# Side-chain swaps in an antibody Fv against a DUF3343 protein

The target is a DUF3343 domain-containing protein from Candidatus Faecivivens.

Target sequence: MQTLLTVKSITYAQKGQQFLEKYWIHSSVVPTPEMISKRGCSYALLVRGDADRAEKLLEQVGIQVLGKYPYPLRKGTDR

Starting Fv, numbered sequentially along each chain: VH: QVQLQQPGAELVKPGASVKLSCKASGYTFTDYSINWVKQRPGQGLEWIGNIFPRFVLTNYNEKFKRKATLTVDTSSSTAYMQLSSLTSDDSAVYYCVRADMDRKTLDYWGQGTLVTVSA VL: DIVMTQAAPSVSVTPGESVSISCRSSKSLLYSNGNNYLYWFLQRPGQSPQLLIYRASTRFSGVPDRFSGSGSGTAFTLRISRVEAEDVGVYYCLQGLTPPFTFGAGTKLELK

Structure prediction before any mutation:
């Protein structure tokens, strides 16, 4: 199971990835897919496994998660 | 200088619970995870789970989710594992193991606590 | 769960010679940062396990250089050169990439 967690900048995505790695949560920094892209949300974390834990950890260190989407995206997700 | 101190043995009755301690010293307790590992006599090693003290984040091996509960007391730099509803299958040596969060090393092991479940 | 397989339950070696111990994983242990999250431990009789190698090939502090690790992805090898009596024990591999972390069944090193 993979989940996209959108954040407000590449800096937050990079810091988030490094932080999640310390807790053995695997993620990748990826561009936000155009289907769900919004103003200011150009990057996301693609998290493998328990995304709810990842979201909680990110918020505990001040990295706001703006959206959470299953990956791969379903057709019509951003309608 | 890094030490993980565990009691040597615990003798317990079937159906009871036991709380195993792991007192850490010689390092900053909240910078490392504590992992718990089971070893039955003459058998291999099984990872039970771990706990990250800073945020009290736990991960459990599904096999042990209903058996083990991991906690920490950061003021005493002590990790605990409670084992519930003990049976003879729970008779084993239980190790606590420190893991570095950046290098992911499982570098210092306690000496282990021998749990014996006997009527 | 990632299954770790140590195909040989034991190996015998003449003191002073070399031996290799193999470990395979059911999934790649190579992470996107270039590291393989594979560990080797030695448990001497009556002792707790001790770390020898982490990240497949990096020796832990204080481990003699006659211990070396190699491999990537799904296949890994621990080599022990100039084997000494103190090397007797059970060698375990462990994957530390994804919980639940899982050990191989162990390979016992015996002297001939």
């Amino acid at each position: 199971m993979q989940t996209l967690l959108t954040v407000k900048s590449i800096t937050y995505a990079q810091k988030g990835q490094q932080f999640l790695e310390k807790y053995w949560i695997h993620s990748s920094v990826v561009p936000t897919p155009e289907m769900i892209s919004k103003r200011g949300c150009s990057y996301a974390l693609l998290v493998r496994g328990d995304a709810d834990r990842a979201e909680k950890l990110l918020e505990q260190v001040g990295i706001q998660v703006l959206g959470k989407y299953p990956y791969p995206l379903r057709k019509g997700t951003d309608r | 200088q890094v030490q993980l101190q565990q009691p040597g043995a615990e003798l317990v009755k079937p159906g009871a619970s036991v709380k195993l301690s792991c007192k850490a010293s010689g390092y900053t307790f909240t910078d490392y995870s504590i992992n718990w590992v089971k070893q039955r006599p003459g058998q291999g090693l099984e990872w039970i789970g771990n706990i990250f003290p800073r945020f009290v984040l736990t991960n459990y091996n599904e096999k042990f989710k209903r058996k083990a509960t991991l906690t920490v007391d950061t003021s005493s730099s002590t990790a605990y594992m409670q084992l519930s509803s003990l049976t003879s299958d729970d008779s084993a040596v239980y190790y606590c193991v420190r893991a570095d969060m950046d290098r992911k090393t499982l570098d210092y092991w306690g000496q282990g606590t021998l749990v014996t479940v006997s009527a | 769960d990632i299954v770790m397989t140590q195909a040989a339950p034991s190996v015998s070696v003449t003191p002073g010679e070399s031996v290799s111990i193999s470990c395979r994983s059911s999934k790649s242990l190579l992470y996107s940062n270039g590291n393989n999250y594979l560990y080797w431990f030695l448990q001497r009789p009556g002792q707790s396990p001790q770390l020898l190698i982490y990240r497949a090939s990096t020796r832990f502090s204080g481990v003699p250089d006659r211990f070396s690790g190699s491999g990537s992805g799904t296949a890994f090898t621990l080599r022990i050169s100039r084997v000494e009596a103190e090397d007797v024990g059970v060698y375990y591999c462990l994957q530390g990439l994804t919980p639940p972390f899982t050990f191989g069944a162990g390979t016992k090193l015996e002297l001939k």

All structures and binding changes described here are computational predictions, not experimental observations.

## Variant 1

Heavy F55Y and D102N, together with light T98G and F101K, make the starting design rank worse. The swaps remove a negative charge from CDR-H3 and replace an aromatic ring in CDR-L3 with a positive charge. Neither Fv has a reliable position on the target, so contacts cannot explain the decline.

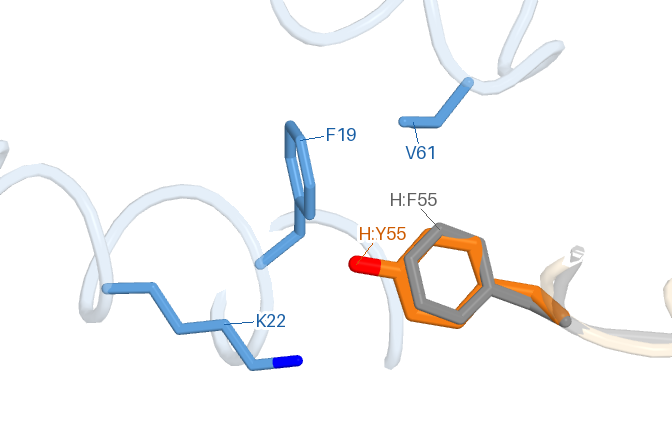
Heavy F55Y near target F19, K22 and V61, with the old binder laid onto the new pose, the old side chain gray, the new one orange and target residues blue. Each close-up shows one of several predicted models, with close polar atoms joined by dashes; the description keeps to bonds found in a majority of the models.

## Variant 2

With heavy L57I and M101G, computed binding goes down relative to the start. The first swap moves a side-chain branch closer to the CDR-H2 backbone, and the second strips a long hydrophobic side chain from CDR-H3. The binding geometry remains uncertain, leaving the cause unresolved.

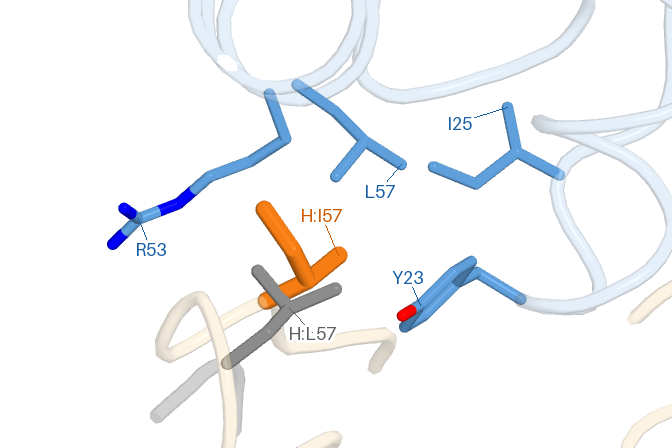
Heavy L57I beside target Y23, I25, R53 and L57.

## Variant 3

Heavy F55L paired with light F101W is predicted to bind worse than the start. CDR-H2 gives up an aromatic ring while CDR-L3 receives a larger one. Both positions stay hydrophobic, but without a dependable model of the complex their fit cannot be judged.

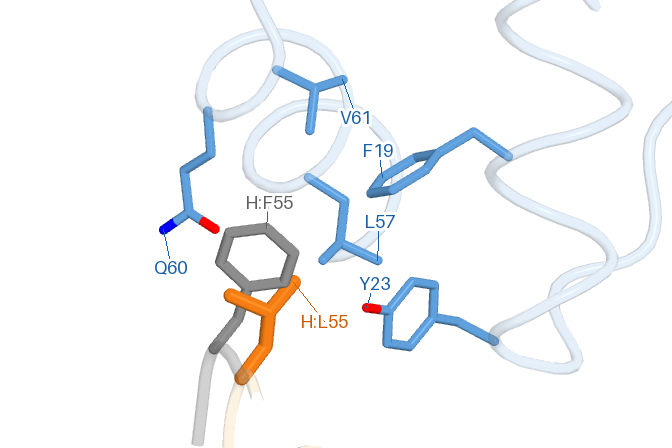
Heavy F55L among target F19, Y23, L57, Q60 and V61.

## Variant 4

The combination of heavy S33E, F55Y and D102Y with light Y31K ranks worse than the start. These swaps redistribute charge across CDR-H1, CDR-H3 and CDR-L1 and add a hydroxyl to CDR-H2. No trustworthy contacts are available before or after.

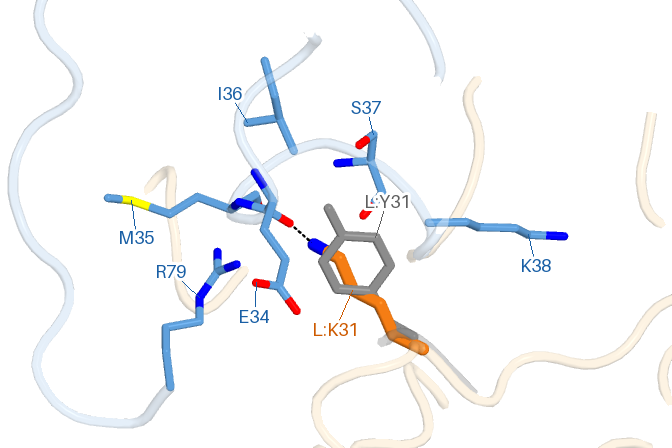
Light Y31K near target E34, M35, I36, S37, K38 and R79, with the old binder laid onto the new pose.

## Variant 5

Heavy F55N and light T98H are predicted to destabilize the complex. A small amide replaces the phenyl ring in CDR-H2, and an imidazole enters CDR-L3. The Fv's placement is again too doubtful to support an explanation, and the starting design remains the running best.

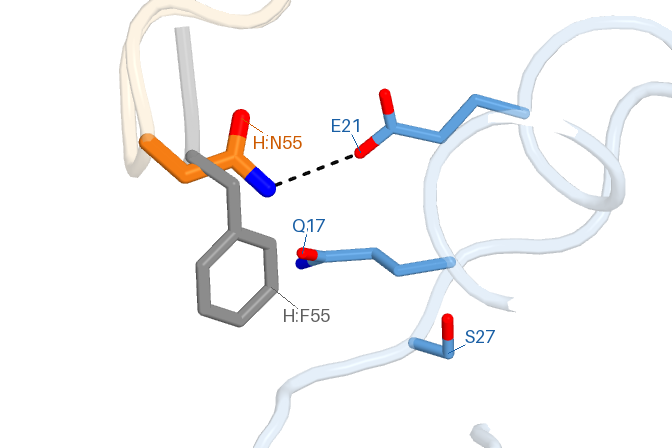
Heavy F55N near target Q17, E21 and S27, with the old binder superimposed on the new pose.

## Variant 6

Light G96N and P99F, both in CDR-L3, give a variant that ranks far better and becomes the running best. The previously unplaced Fv now adopts a defined pose: light F99 packs against target W24, and the backbone of light N96 hydrogen-bonds to the same residue.

Target W24 lies in a loop, and its broad indole ring is a natural partner for phenylalanine. Replacing a glycine and a proline also changes the shapes available to CDR-L3. Either effect could contribute, and this pair alone does not separate the two swaps.

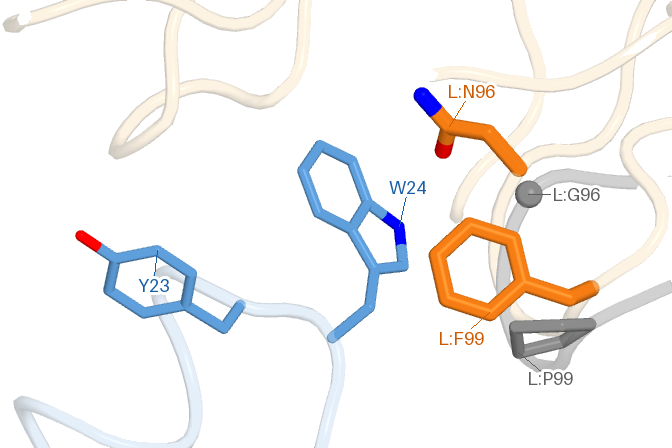
Light P99F and G96N beside target Y23 and W24.

## Variant 7

After heavy A99V and light T98E, the modelled interface improves, and both swaps are carried forward. Heavy A99 in CDR-H3 makes no persistent contact, whereas valine reaches target W24. Light position 98 stays peripheral, exchanging a glancing contact with target H26 for one with W24. Valine's two extra methyl groups plausibly fill space beside the indole, although a contribution from the glutamate cannot be excluded.

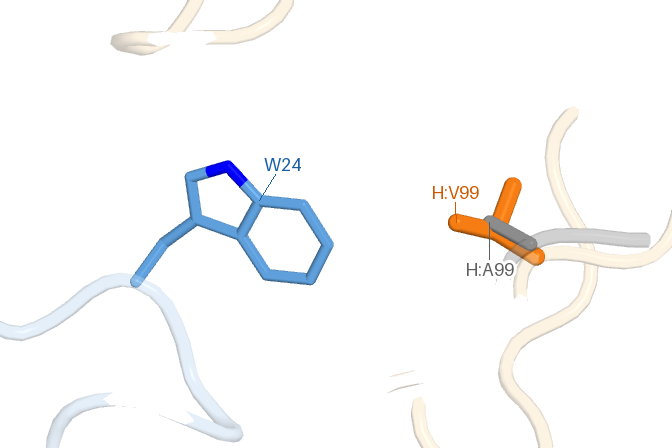
Heavy A99V next to target W24.

## Variant 8

Heavy L57R with light N96L sends computed binding sharply down, and neither swap is kept. In the running best, heavy L57 in CDR-H2 rests against target Y23 and L57, both helical residues, while light N96 makes its backbone hydrogen bond to target W24. The variant has no reliable pose.

Arginine may be poorly suited to that hydrophobic patch, especially with the positive target R53 nearby. Leucine could in principle keep the backbone bond, but might crowd or reshape CDR-L3.

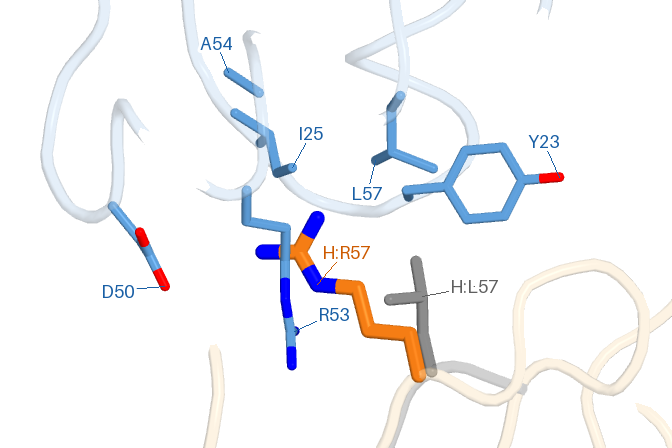
Heavy L57R, laid onto the earlier design's pose, among target Y23, I25, D50, R53, A54 and L57.

## Variant 9

The adjacent CDR-H2 swaps heavy R54Y and F55L rank worse than the running best. Heavy R54 only grazes target Y23 and V61, and tyrosine merely brushes Y23. The larger change is at heavy 55, where phenylalanine spans target F19, Y23, L57 and Q60, but leucine retains only Y23. A flat ring probably covers this helical surface better than a shorter, branched side chain does.

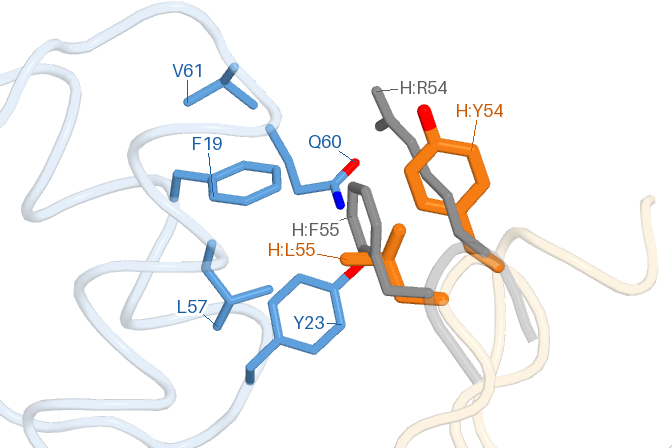
Heavy F55L and R54Y with target F19, Y23, L57, Q60 and V61.

## Variant 10

Heavy K104R and light F101I are predicted to destabilize the complex severely. Before the swaps, heavy K104 in CDR-H3 hydrogen-bonds to the backbone of target E21 and lies against target W24, which light F101 also contacts. Afterwards the Fv cannot be placed with confidence.

One swap preserves charge and the other hydrophobicity, which suggests that shape matters around the tryptophan. Arginine's broad tip may not fit where lysine does, or isoleucine may be an inadequate substitute for a ring.

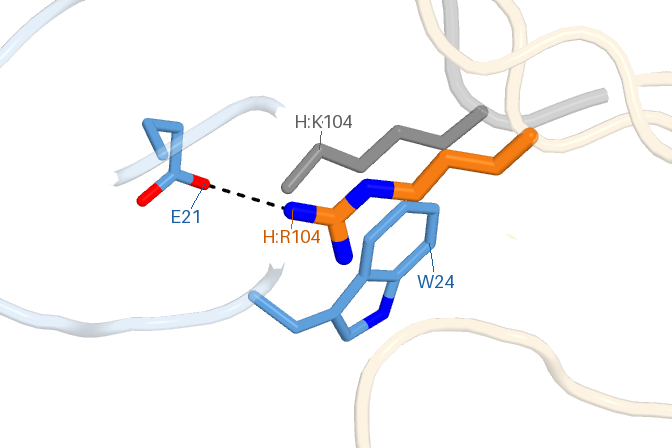
Heavy K104R beside target E21 and W24.

## Variant 11

Light S32G and N96G leave computed binding about the same, so the running best stands. Light position 32 in CDR-L1 has no lasting target contact in either form. Glycine at light 96 keeps the backbone hydrogen bond to target W24, and elsewhere heavy K104 gains a salt bridge with target E21.

The asparagine side chain thus appears dispensable here. Because glycine is the original residue, this points to light P99F as the likelier source of the gain in variant 6, though the other swaps now present make the comparison indirect.

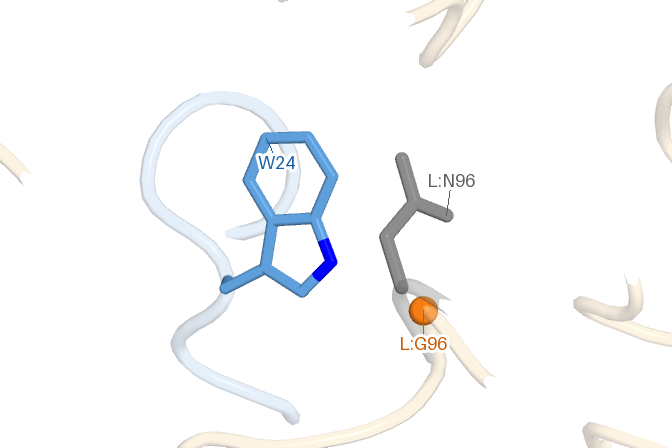
Light N96G next to target W24.

## Variant 12

With heavy F52M and M101L, the modelled interface deteriorates. Methionine at heavy 52 in CDR-H2 still meets target Y23 and W24, but probably matches these aromatics less well than a rigid ring does. In CDR-H3, heavy M101 lies against target K22 and Y23, whereas the shorter leucine reaches only Y23. A new hydrogen bond from heavy K104 to the backbone of target K22 is evidently insufficient compensation, and both swaps are dropped.

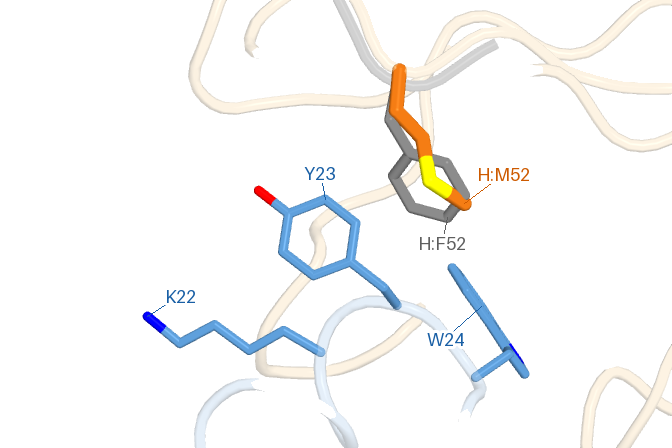
Heavy F52M with target K22, Y23 and W24.

## Variant 13

Heavy P53V, F55Y and N59T, together with light P100S, yield a design that is predicted to bind better and becomes the running best. Neither heavy 53 nor light 100 steadily touches the target before or after. Heavy Y55 keeps the packing against target Y23, L57 and Q60 but loses F19, and heavy T59 preserves asparagine's hydrogen bond to target R53. Heavy L57 also loses contact with target Y23.

These contacts do not explain the gain. Removing two prolines may let CDR-H2 and CDR-L3 settle more comfortably, but no individual swap can be credited.

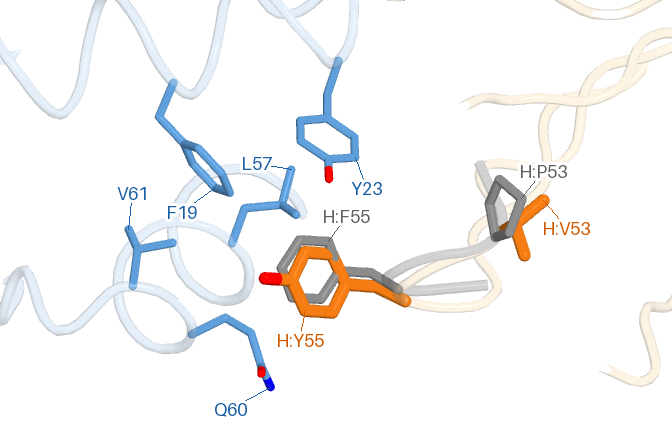
Heavy F55Y and P53V with target F19, Y23, L57, Q60 and V61.

## Variant 14

Heavy Y55N combined with light F101V ranks far worse than the new running best. Heavy N55 still packs against target Y23 and L57, and forms hydrogen bonds to Y23 and Q60 while giving up the packing on Q60. Light V101 loses the phenylalanine's contact with target W24, and heavy V99 loses its own contact there too. Heavy K104 gains a hydrogen bond to the backbone of target K22.

The likely reading is that added hydrogen bonds cannot make up for a loosened enclosure around the tryptophan and the loss of a ring at heavy 55.

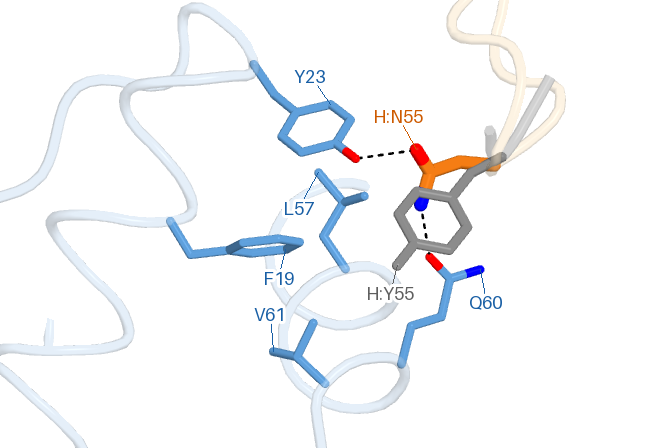
Heavy Y55N among target F19, Y23, L57, Q60 and V61.

## Variant 15

Heavy F52Y and T58E, with light N96Y and F101G, drive computed binding steeply down. In the running best, heavy F52 packs against target Y23 and W24, and light F101 against W24. The backbones of heavy T58 and light N96 hydrogen-bond to target R53 and W24, respectively. The variant lacks a dependable pose.

Deleting the light 101 ring may open one side of the tryptophan's pocket, consistent with variants 10 and 14. The two new tyrosines could also crowd the site, so the cause remains ambiguous.

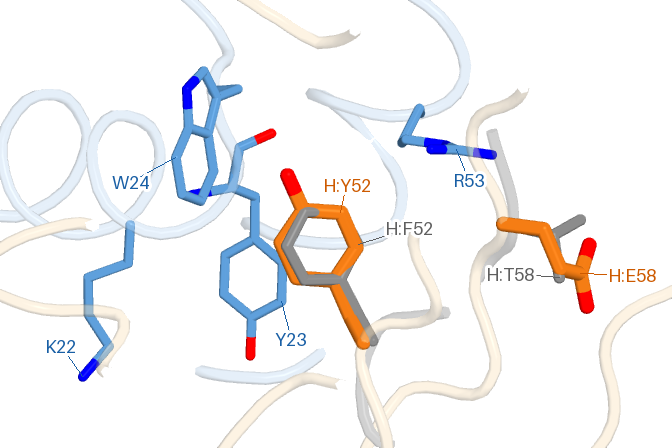
Heavy F52Y and T58E, laid onto the earlier design's pose, with target K22, Y23, W24 and R53.

## Variant 16

An Fv carrying heavy T59S and K104E is predicted to bind far worse, and the running best is retained. Heavy T59 hydrogen-bonds to target R53 beforehand, while heavy K104 engages target W24 and the backbone of E21. No clear binding geometry survives the swaps.

Serine keeps a hydroxyl, so the charge reversal is the more probable cause. A glutamate side chain cannot donate lysine's hydrogen bond, and it would bring negative charge near target E21.

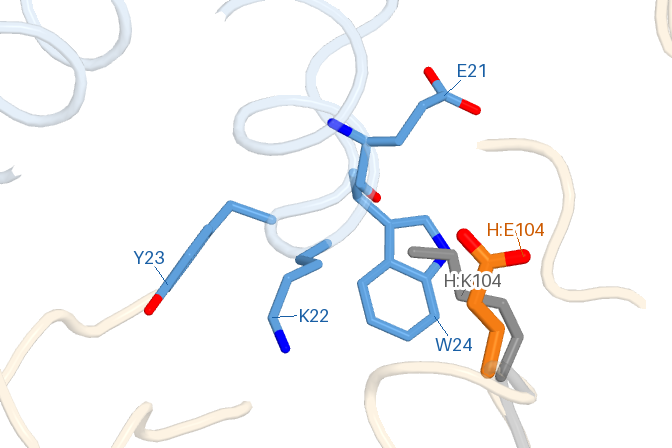
Heavy K104E, laid onto the earlier design's pose, beside target E21, K22, Y23 and W24.

## The final design and the target's preferences

The overall best is variant 13, which ranks far better than the start and has a confidently modelled interface. It carries heavy P53V, F55Y, N59T and A99V, and light G96N, T98E, P99F and P100S.

Final Fv: VH: QVQLQQPGAELVKPGASVKLSCKASGYTFTDYSINWVKQRPGQGLEWIGNIFVRYVLTTYNEKFKRKATLTVDTSSSTAYMQLSSLTSDDSAVYYCVRVDMDRKTLDYWGQGTLVTVSA VL: DIVMTQAAPSVSVTPGESVSISCRSSKSLLYSNGNNYLYWFLQRPGQSPQLLIYRASTRFSGVPDRFSGSGSGTAFTLRISRVEAEDVGVYYCLQNLEFSFTFGAGTKLELK

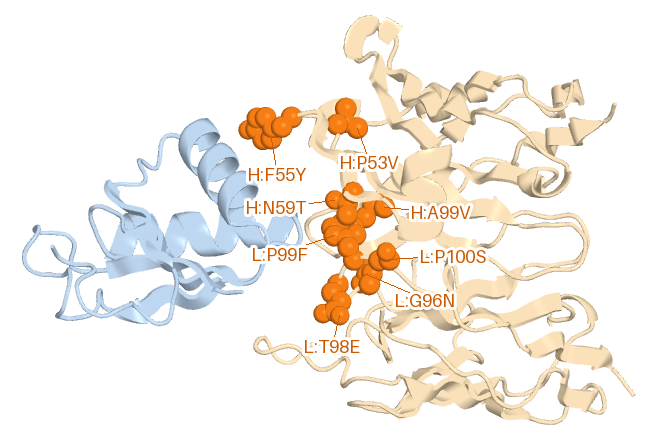
The whole final complex, with the target pale blue, the binder pale orange and side chains that differ from the start as orange spheres.

Above all, the predictions favor a close hydrophobic enclosure of target W24. It is built from phenylalanines at light 99, light 101 and heavy 52, a valine at heavy 99, and a lysine at heavy 104 that also bonds to the target E21 backbone. Light 96 contributes through its main chain and accepts asparagine or glycine.

Along the target's helices, the predictions favor an aromatic ring at heavy 55, leucine at heavy 57 and methionine at heavy 101. Target R53 takes hydrogen bonds from the heavy 58 backbone and a small polar side chain at heavy 59. Heavy D102 forms a salt bridge with target K22, light Y31 hydrogen-bonds to target E21 and H26, and the light L97 backbone bonds to H26, though no variant tests these in the defined pose. Light K27 sits near the like-charged target R48, an untested possible liability.

Since every variant combines swaps, the cautions are inferences. The predictions disfavor positive charge at heavy 57, replacing the lysine at heavy 104, and bulky residues at light 96. They also disfavor giving up the rings at heavy 52, heavy 55 or light 101, even when new hydrogen bonds appear in exchange.